Q: The target is a Roadblock/LAMTOR2 domain-containing protein from Flavobacterium: MLQQIIENTGIESALLFDANSNVIDSYNMDTPKRIAAMSNTIFEMCKGLTEDLKENNLNQIIIKGEALLIIGNKINNDKYLVSITKDITKLGLLLKVVDNLSNELI

The starting binder is an antibody Fv: VH: QVQLVQSGAEVKKPGASVKVSCKASGYTFTSYAMHWVRQAPGQGLEWMGRIFPVKGRTKYAPRLQDRVTMTRDTSTSTVYMELSSLRSEDTAVYYCARYDDKEQTLDYWGQGTTVTVSS VL: DVVMTQSPLSLPVTLGQPASISCKSSQSLSVNGVFTGLNWFQQRPGQSPRRLIYEVSNRASGVPDRFSGSGSGTDFTLKISRVEAEDVGVYYCMQTAQLPFTFGQGTRLEIK

Computed backbone of the complex, before any changes:
């Protein structure tokens, strides 16, 4: 369960979903199906961009706004994790946390 | 068996505040958001907001944002909704309802709490 | 906000006859064709609402199969194949595609 793994990590919301946008688990989200669908689309667009630049192994997406940080991780071929925080000042720490969480979800 | 049991009816004067409780049982309290919905006499349902119990994070309907406060006590599996600066139009039945985020629906409802605001 | 409009608002029905309730949204409730956030609730006289249908057509546990939901995009329908006396009450559609969640005005079903 995402809740137990995320507690005390600084992650405010998280979503685990499959390649068909089905929600496997969510934490602190009102419309996880919408976020899963949008995230799949974003990941596919980013994959297309990186392939055009000769990179075939897109594993992580980072979206940094003024008050929001979104980290998307490909867990495996069928699982994706999206992690959201409002604390944009701790990106390095949060990347480490998300990497550990991604390894626990394989 | 999922149950949401709310506090009893209240009669309040304009300008006062009311705090309604909703005690949850039969499931893992911290795994589901709790929503509040009200129904004025003879009228339809109005979404008021929700709370995620784990960290107590809230989101409120814009019309009520300046007057509503939602809190929870995880040790008693209870959520609270407080509405301040009461007006006669706040006379309604107030419901708590559990949100299943995987199906994106309100799957279990409390019995309702009647709040009457009269001078 | 997404506006949900039900019709009719009052629905007198003869026992044993079918009933149909329309719900229309001001914008599509479809999320990339993979999810449609439309729900139906029943409120019997003097009771709290209860879940009937979620995600357009999925019956909640314990809901008789005479209730069915259909629709897509902005147009949705709740049907009762044969109305029984216990079906008297008010029926609400609700969208959960985006916050704030919004309800239709309600359809009052009565036995005539």
């Amino acid at each position: 369960m995402l809740q137990q793994i995320i507690e005390n990590t600084g992650i405010e919301s998280a979503l685990l979903f499959d390649a068909n946008s089905n929600v496997i688990d969510s934490y602190n989200m009102d419309t996880p199906k919408r976020i899963a669908a949008m995230s799949n689309t974003i990941f596919e667009m980013c994959k297309g961009l990186t392939e055009d630049l000769k990179e075939n192994n897109l594993n992580q997406i980072i979206i940094k706004g003024e008050a929001l940080l979104i980290i998307g991780n490909k867990i495996n071929n069928d699982k994706y994790l999206v992690s959201i925080t409002k604390d944009i000042t701790k990106l390095g720490l949060l990347l480490k946390v998300v990497d550990n969480l991604s390894n626990e979800l394989i | 068996q999922v149950q949401l049991v709310q506090s009893g009816a209240e009669v309040k004067k304009p300008g006062a505040s009311v705090k309604v409780s909703c005690k949850a049982s039969g499931y893992t309290f911290t795994s589901y958001a709790m929503h509040w919905v009200r129904q004025a006499p003879g009228q339809g349902l109005e979404w008021m907001g929700r709370i995620f119990p784990v960290k107590g994070r809230t989101k409120y309907a814009p019309r009520l944002q300046d007057r509503v406060t939602m809190t929870r006590d995880t040790s008693t599996s209870t959520v609270y909704m407080e509405l301040s600066s009461l007006r006669s139009e706040d006379t309604a039945v107030y419901y708590c309802a559990r949100y299943d985020d995987k199906e994106q629906t309100l799957d279990y409802w409390g019995q309702g709490t009647t709040v009457t605001v009269s001078s | 906000d997404v506006v949900m409009t039900q019709s009719p608002l009052s629905l007198p029905v003869t026992l044993g006859q079918p009933a149909s309730i329309s719900c229309k949204s001001s914008q599509s409730l479809s999320v990339n064709g993979v999810f449609t956030g439309l729900n139906w609730f029943q409120q019997r006289p003097g009771q709290s609402p209860r879940r009937l249908i979620y995600e357009v057509s999925n019956r909640a546990s314990g809901v008789p199969d005479r209730f069915s939901g259909s629709g897509s995009g902005t147009d949705f329908t709740l049907k009762i194949s044969r109305v029984e006396a216990e079906d008297v009450g008010v029926y609400y559609c609700m969208q959960t595609a985006q916050l704030p969640f919004t309800f239709g005005q309600g359809t009052r079903l009565e036995i005539k």

How does it sit?

A: Every structure here is predicted, and every outcome is computed from those structures rather than measured. Numbering runs sequentially along each chain; binder residues are marked heavy or light, and the rest are the target's.

The antibody centres on the stretch from Asn28 to Arg34, where a loop enters a helix. Heavy Arg50 pairs with Asp30, heavy Gln104 hydrogen-bonds to the Lys33 backbone, and light CDR1 lies along the helix.

Q: Heavy Phe52 covers Asn28, Met29 and Asp30, and heavy Tyr99 hydrogen-bonds to the Asp30 backbone. What about heavy Phe52 to Met with heavy Tyr99 to Phe?

A: The design ranks far lower than the start. No reliable pose emerges, so contacts cannot explain why.

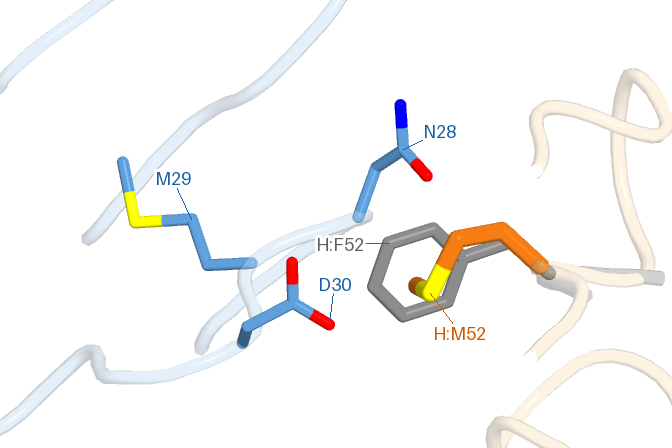
Heavy Phe52 to Met, overlaid on the earlier pose, with the old side chain gray, the new orange, and target Asn28, Met29 and Asp30 blue. Throughout, dashed lines are the polar contacts of just the one model drawn; the text goes by what most predictions agree on, which may be fewer bonds.

Q: And heavy Phe52 to Tyr, with heavy Val54, which touches Tyr27, to Ile?

A: It ranks about level, so the start remains the working design. The tyrosine hydrogen-bonds to the Met29 backbone but leaves Asp30, while the isoleucine adds Gln3 and Glu7.

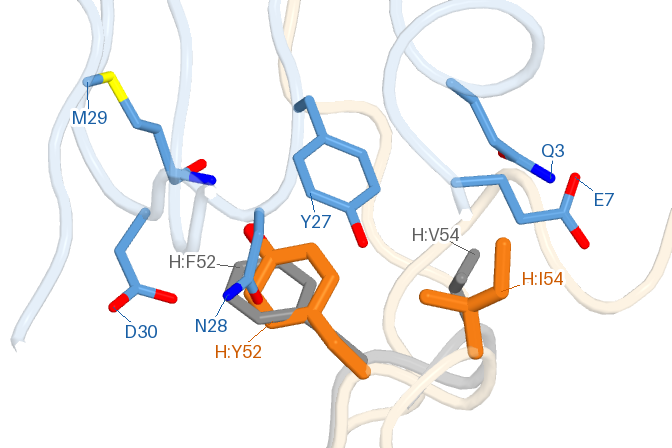
Heavy Phe52 to Tyr and Val54 to Ile, near target Gln3, Tyr27 and Met29.

Q: Heavy Arg57 forms a salt bridge with Glu12 but lies near Lys86. What does Phe do there?

A: It outperforms the start in silico and becomes the working design. The ring rests against Glu12; removing repulsion from Lys86 probably outweighs the lost bridge.

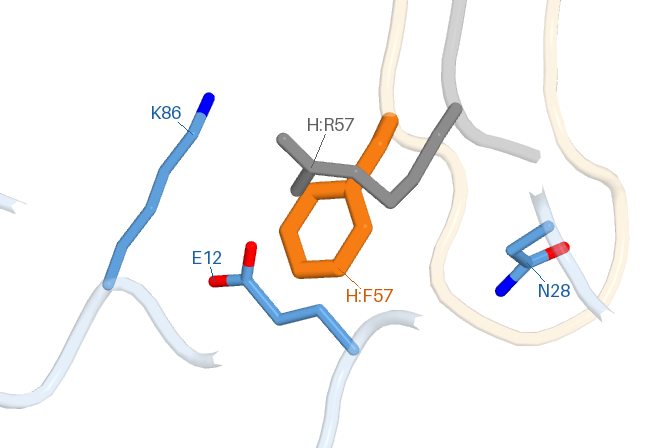
Heavy Arg57 to Phe, near target Glu12, Asn28 and Lys86.

Q: What about heavy Phe52 to His, Phe57 to Thr and Tyr99 to Phe, where the old rings meet Asn28, Glu12 and Asp30 respectively?

A: That is far inferior by the score. Without a dependable pose, the cause stays unclear.

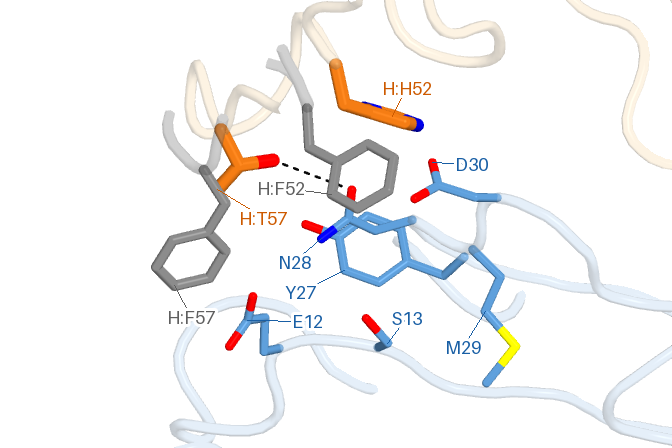
Heavy Phe52 to His and Phe57 to Thr, near target Glu12 and Asn28.

Q: Heavy Val54 touches Glu7 and Tyr27, light Val34 grazes Ala37, and light Ala97 skims Thr31 and Arg34. Suppose they become Asn, Lys and Val, respectively?

A: The design ranks higher, and all three carry forward. Light Lys34 lies along Ala37, Asn40 and Thr41 and forms a salt bridge with Glu44. Light Val97 meets Arg34, adding a backbone hydrogen bond, and heavy Asn54 touches Gln3. Fuller coverage of the helix plausibly helps, though no substitution is isolated.

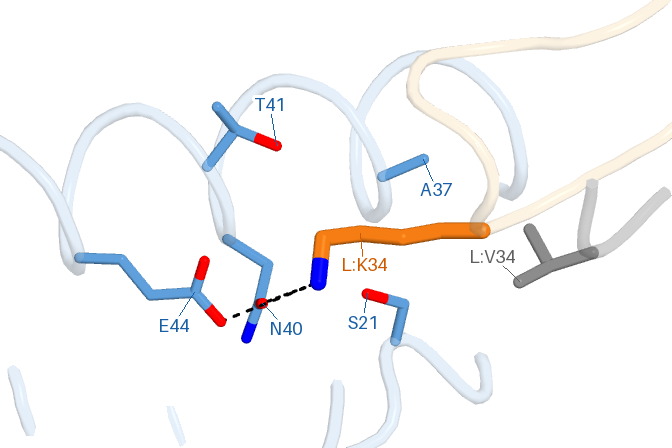
Light Val34 to Lys, near target Ala37, Asn40, Thr41 and Glu44.

Q: Light Thr96 brushes Thr31, and light Leu99 contacts Asp30. How do light Thr96 to Ser and Leu99 to Ile fare?

A: The ranking hardly moves, and neither is kept. Both conservative replacements preserve those contacts.

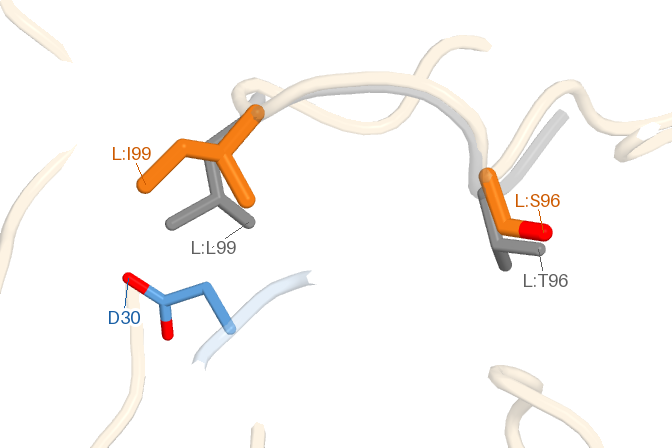
Light Leu99 to Ile and Thr96 to Ser, with target Asp30.

Q: Heavy Gln104 spans Thr31 to Arg34, bonding to the backbone. What if it becomes Gly, alongside heavy Phe52 to Leu by Asn28 and Met29, and heavy Asn54 to Val by Gln3?

A: This underperforms the working design in silico. Glycine scarcely reaches Lys33, leucine loses Met29, and heavy Tyr99 leaves Asp30. The thinner central interface is a likely cause.

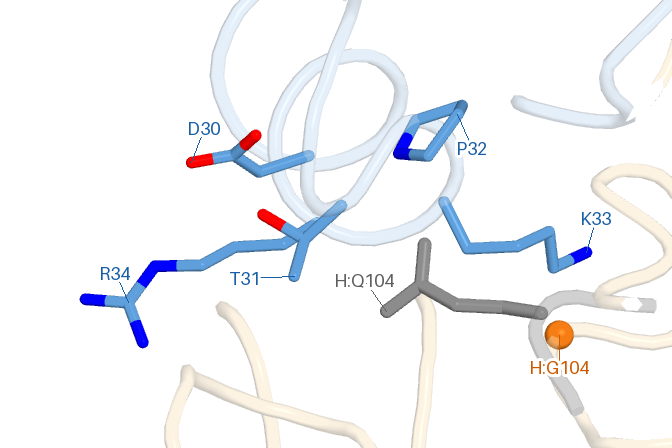
Heavy Gln104 to Gly, near target Thr31, Pro32 and Lys33.

Q: And heavy Gln104 to Trp alone, at that same site?

A: It ranks far lower, with no trustworthy pose. The bulky indole probably cannot reproduce glutamine's fit and hydrogen bonds at the start of the helix.

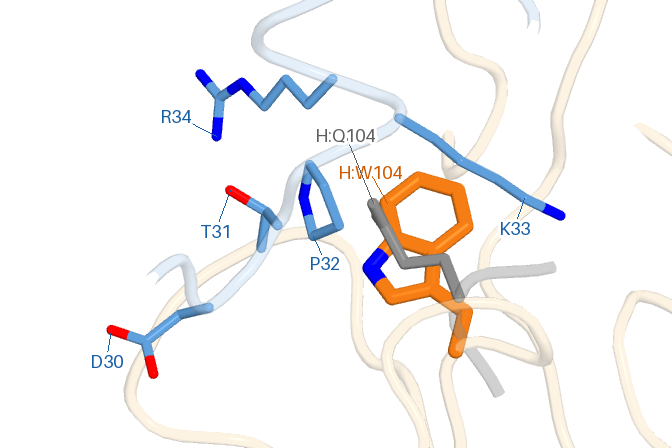
Heavy Gln104 to Trp, near target Pro32, Lys33 and Arg34.

Q: Heavy Ser31 has no consistent target contact. What about Asp?

A: The two designs are comparable by the score, and serine stays. Aspartate finds no lasting partner either.

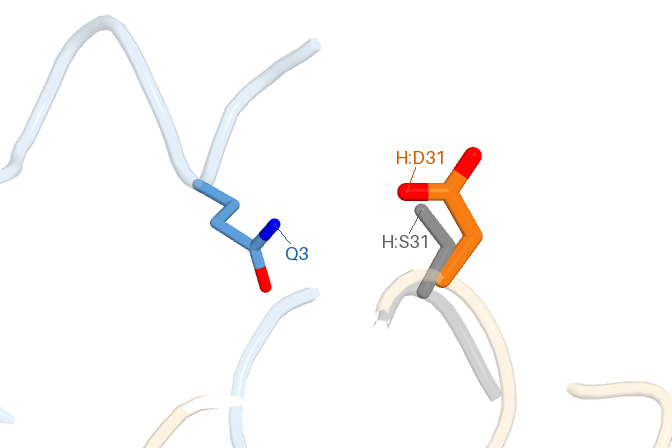
Heavy Ser31 to Asp, with target Gln3.

Q: Heavy Thr30 grazes Gln3, while heavy Asp101 hydrogen-bonds to Ser26 near the like-charged Asp25. What follows from heavy Thr30 to Gln and Asp101 to Ile?

A: The pair is inferior by the score. Glutamine still only grazes Gln3; isoleucine contacts Val23, Asp25, Ser26 and Pro32. The lost hydrogen bond may matter more than added packing or relieved repulsion.

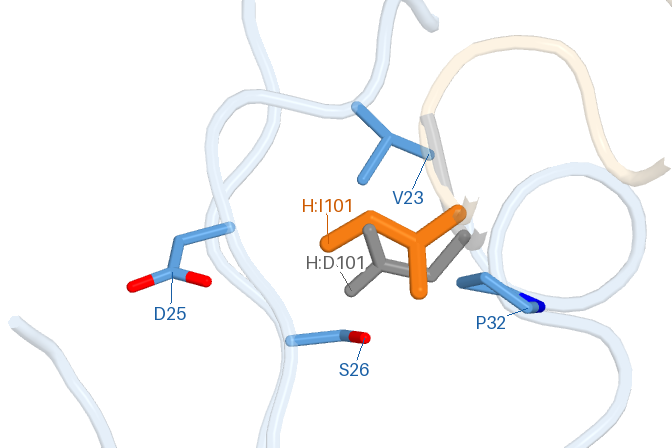
Heavy Asp101 to Ile, near target Val23, Asp25, Ser26 and Pro32.

Q: Heavy Tyr99 bonds to the Asp30 backbone, and light Phe35 leans on Lys33. How about heavy Tyr99 to Phe with light Phe35 to Tyr?

A: Superior by the score, this becomes the working design. Heavy Phe99 settles against Pro32, light Tyr35 keeps Lys33, heavy Phe52 regains Asp30, and heavy Asn54 hydrogen-bonds to Tyr27. The loops may seat better. Evidently heavy Phe99 is tolerated here, although both earlier designs containing it rank far lower.

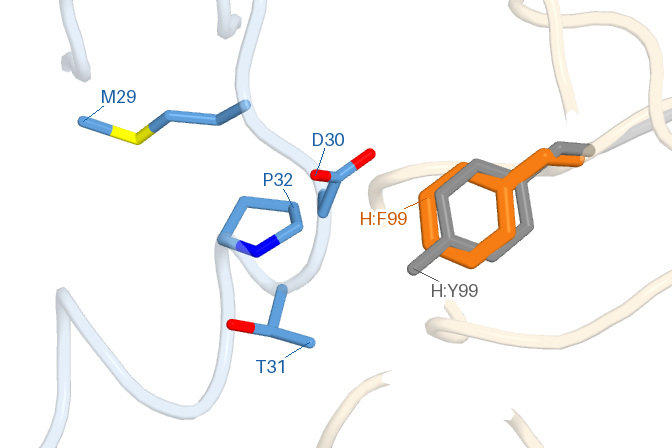
Heavy Tyr99 to Phe, near target Asp30 and Pro32.

Q: Heavy Thr30 now bonds to Gln3, heavy Asn54 to Tyr27, and light Lys34 pairs with Glu44. Suppose they become Asp, Val and Val?

A: The design ranks lower. All three polar links disappear, and light Val34 reaches only Ala37. Any of these losses could contribute.

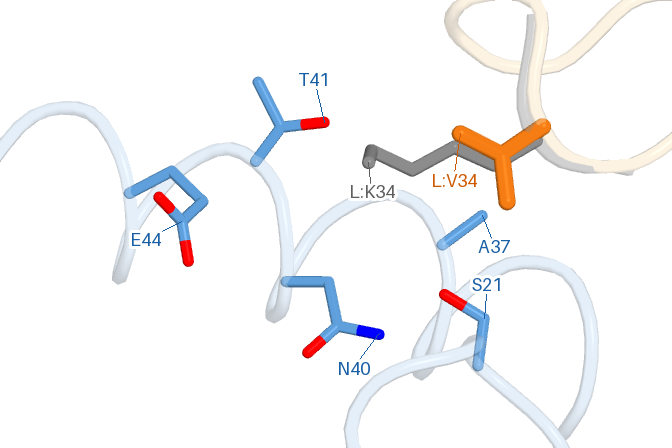
Light Lys34 to Val, near target Ala37 and Glu44.

Q: What about light Thr96 to Ser alone, at its faint contact with Thr31?

A: It performs about equally in silico and is not kept. Serine's contact is just as faint, suggesting the methyl group matters little.

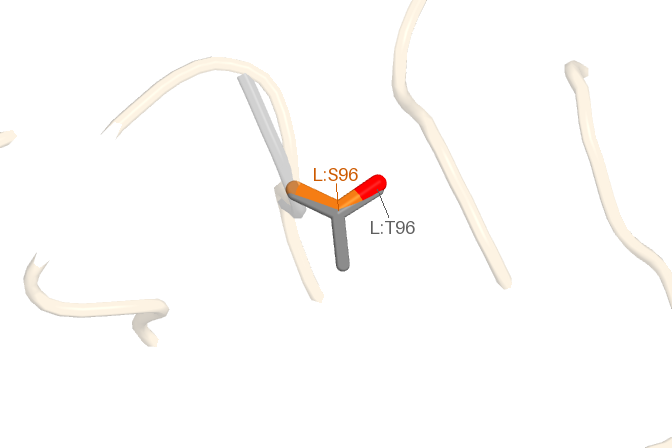
Light Thr96 to Ser, with no target residue close enough to draw.

Q: Heavy Lys59 forms a salt bridge with Asp30. And with Arg there?

A: The rank is essentially unchanged, so lysine stays. Arginine makes the same bridge; either positive group seems to serve.

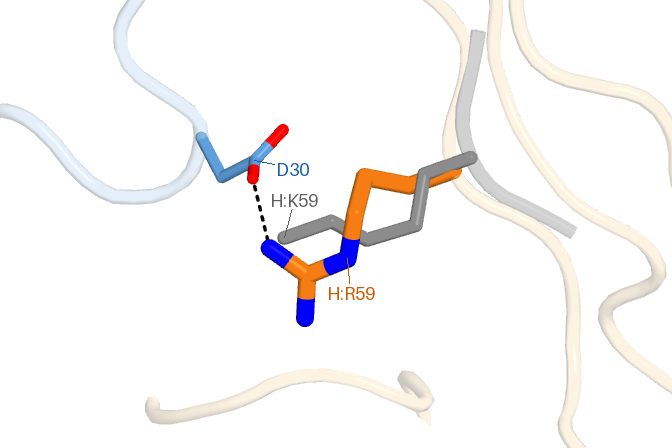
Heavy Lys59 to Arg, beside target Asp30.

Q: How do heavy Thr30 to Asp and light Tyr35 to Phe fare, at the Gln3 and Lys33 contacts?

A: They roughly tie with the working design, which stands. The Gln3 hydrogen bond goes, while phenylalanine still covers Lys33. Neither that bond nor the tyrosine hydroxyl appears essential.

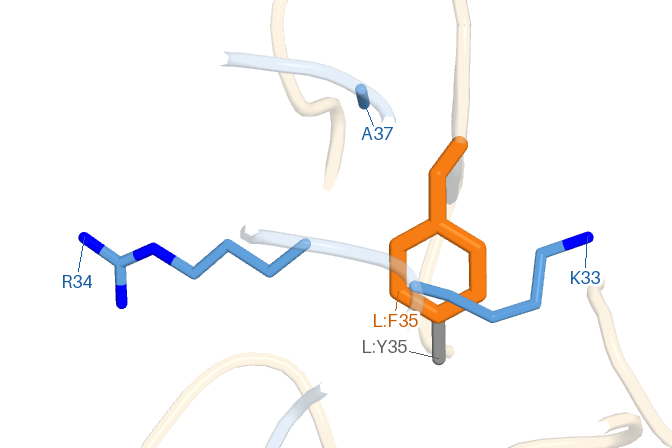
Light Tyr35 to Phe, near target Lys33, Arg34 and Ala37.

Q: Heavy Arg50 pairs with Asp30, and light Glu55 with Lys33, which light Tyr35 also touches. What about heavy Arg50 to Asn, light Tyr35 to Trp and light Glu55 to Leu?

A: In silico, it underperforms by a wide margin. Tryptophan and leucine both contact Lys33, but the two salt bridges vanish, the pose shifts, and heavy Phe52 leaves Asn28 and Met29. Those charge pairs may orient the antibody, though tryptophan's bulk could also disturb it.

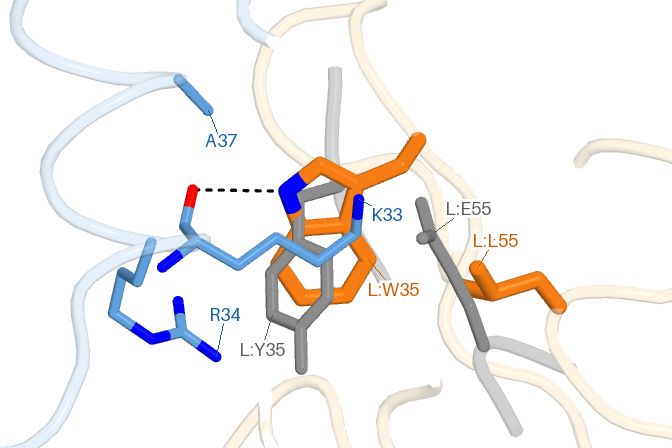
Light Tyr35 to Trp and Glu55 to Leu, near target Lys33 and Arg34.

Q: Heavy Phe52 covers Asn28 through Asp30, and heavy Gln104 holds Thr31 and Lys33. What if they become Tyr and Val?

A: The design ranks far lower. Tyrosine retains only Asn28, and valine hardly reaches Lys33. Since heavy Tyr52 is tolerated in an earlier design, losing the glutamine is the likelier cause.

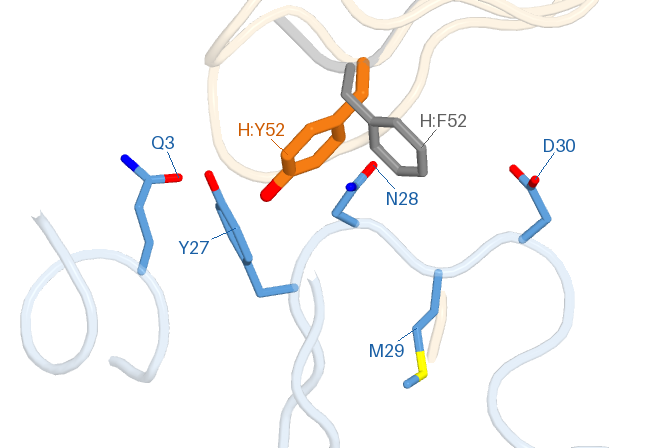
Heavy Phe52 to Tyr, near target Asn28, Met29 and Asp30.

Q: And light Tyr35 to Asn alone, where the ring lies against Lys33?

A: By the score it is far inferior. Asparagine makes no stable contact, the pose moves, and heavy Phe52 loses Met29 and Asp30. A ring against the lysine's aliphatic stem probably steadies the whole arrangement.

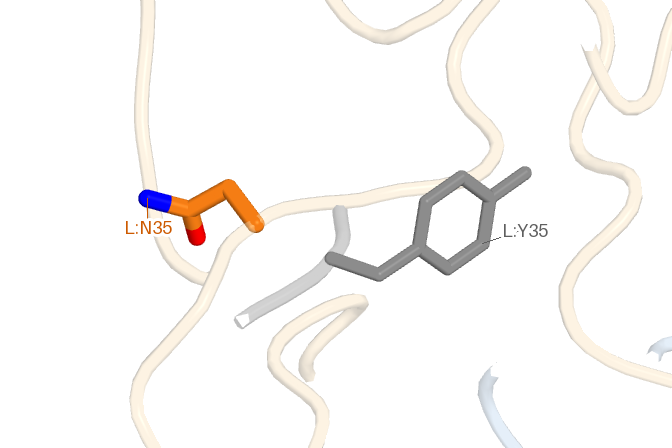
Light Tyr35 to Asn, with the old binder overlaid on the new pose and no target residue close enough to draw.

Q: Which design ranks highest overall?

A: The one carrying heavy Asn54, Phe57 and Phe99 with light Lys34, Tyr35 and Val97. It ranks far higher than the start, and its predicted interface is confident: VH: QVQLVQSGAEVKKPGASVKVSCKASGYTFTSYAMHWVRQAPGQGLEWMGRIFPNKGFTKYAPRLQDRVTMTRDTSTSTVYMELSSLRSEDTAVYYCARFDDKEQTLDYWGQGTTVTVSS VL: DVVMTQSPLSLPVTLGQPASISCKSSQSLSVNGKYTGLNWFQQRPGQSPRRLIYEVSNRASGVPDRFSGSGSGTDFTLKISRVEAEDVGVYYCMQTVQLPFTFGQGTRLEIK

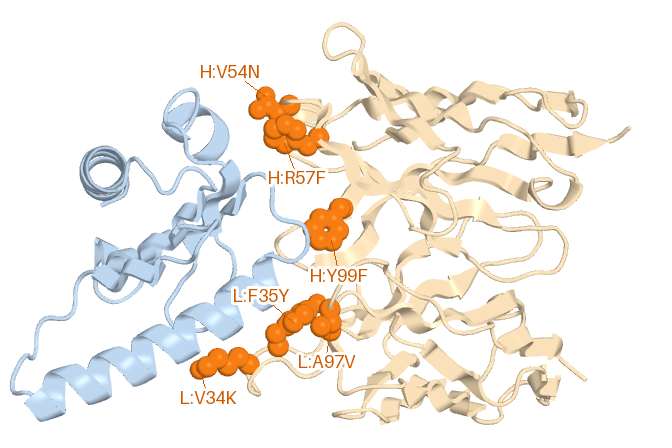
The final complex, with the target pale blue, the binder pale orange, and side chains differing from the start as orange spheres.

Q: What does this target want from a binder?

A: The predictions favor glutamine at heavy 104, bonding to the Lys33 backbone, and Phe or Tyr at light 35 against that lysine. At heavy 57 they prefer Phe to an arginine near Lys86.

Combined substitutions give less direct support for Phe at heavy 52 and 99, over the stretch from Asn28 to Pro32, a hydrogen-bonding Asp at heavy 101, Asn at heavy 54 and Val at light 97. They also point to complementary charges: heavy Arg50 for Asp30, light Glu55 for Lys33, and light Lys34 for Glu44. Heavy 59 accepts Lys or Arg, while heavy 31 and light 96 tolerate the small changes examined.

The predictions argue against replacing the central glutamine, removing the ring at light 35, or trading the polar links to Ser26 and Lys33 for hydrophobic bulk.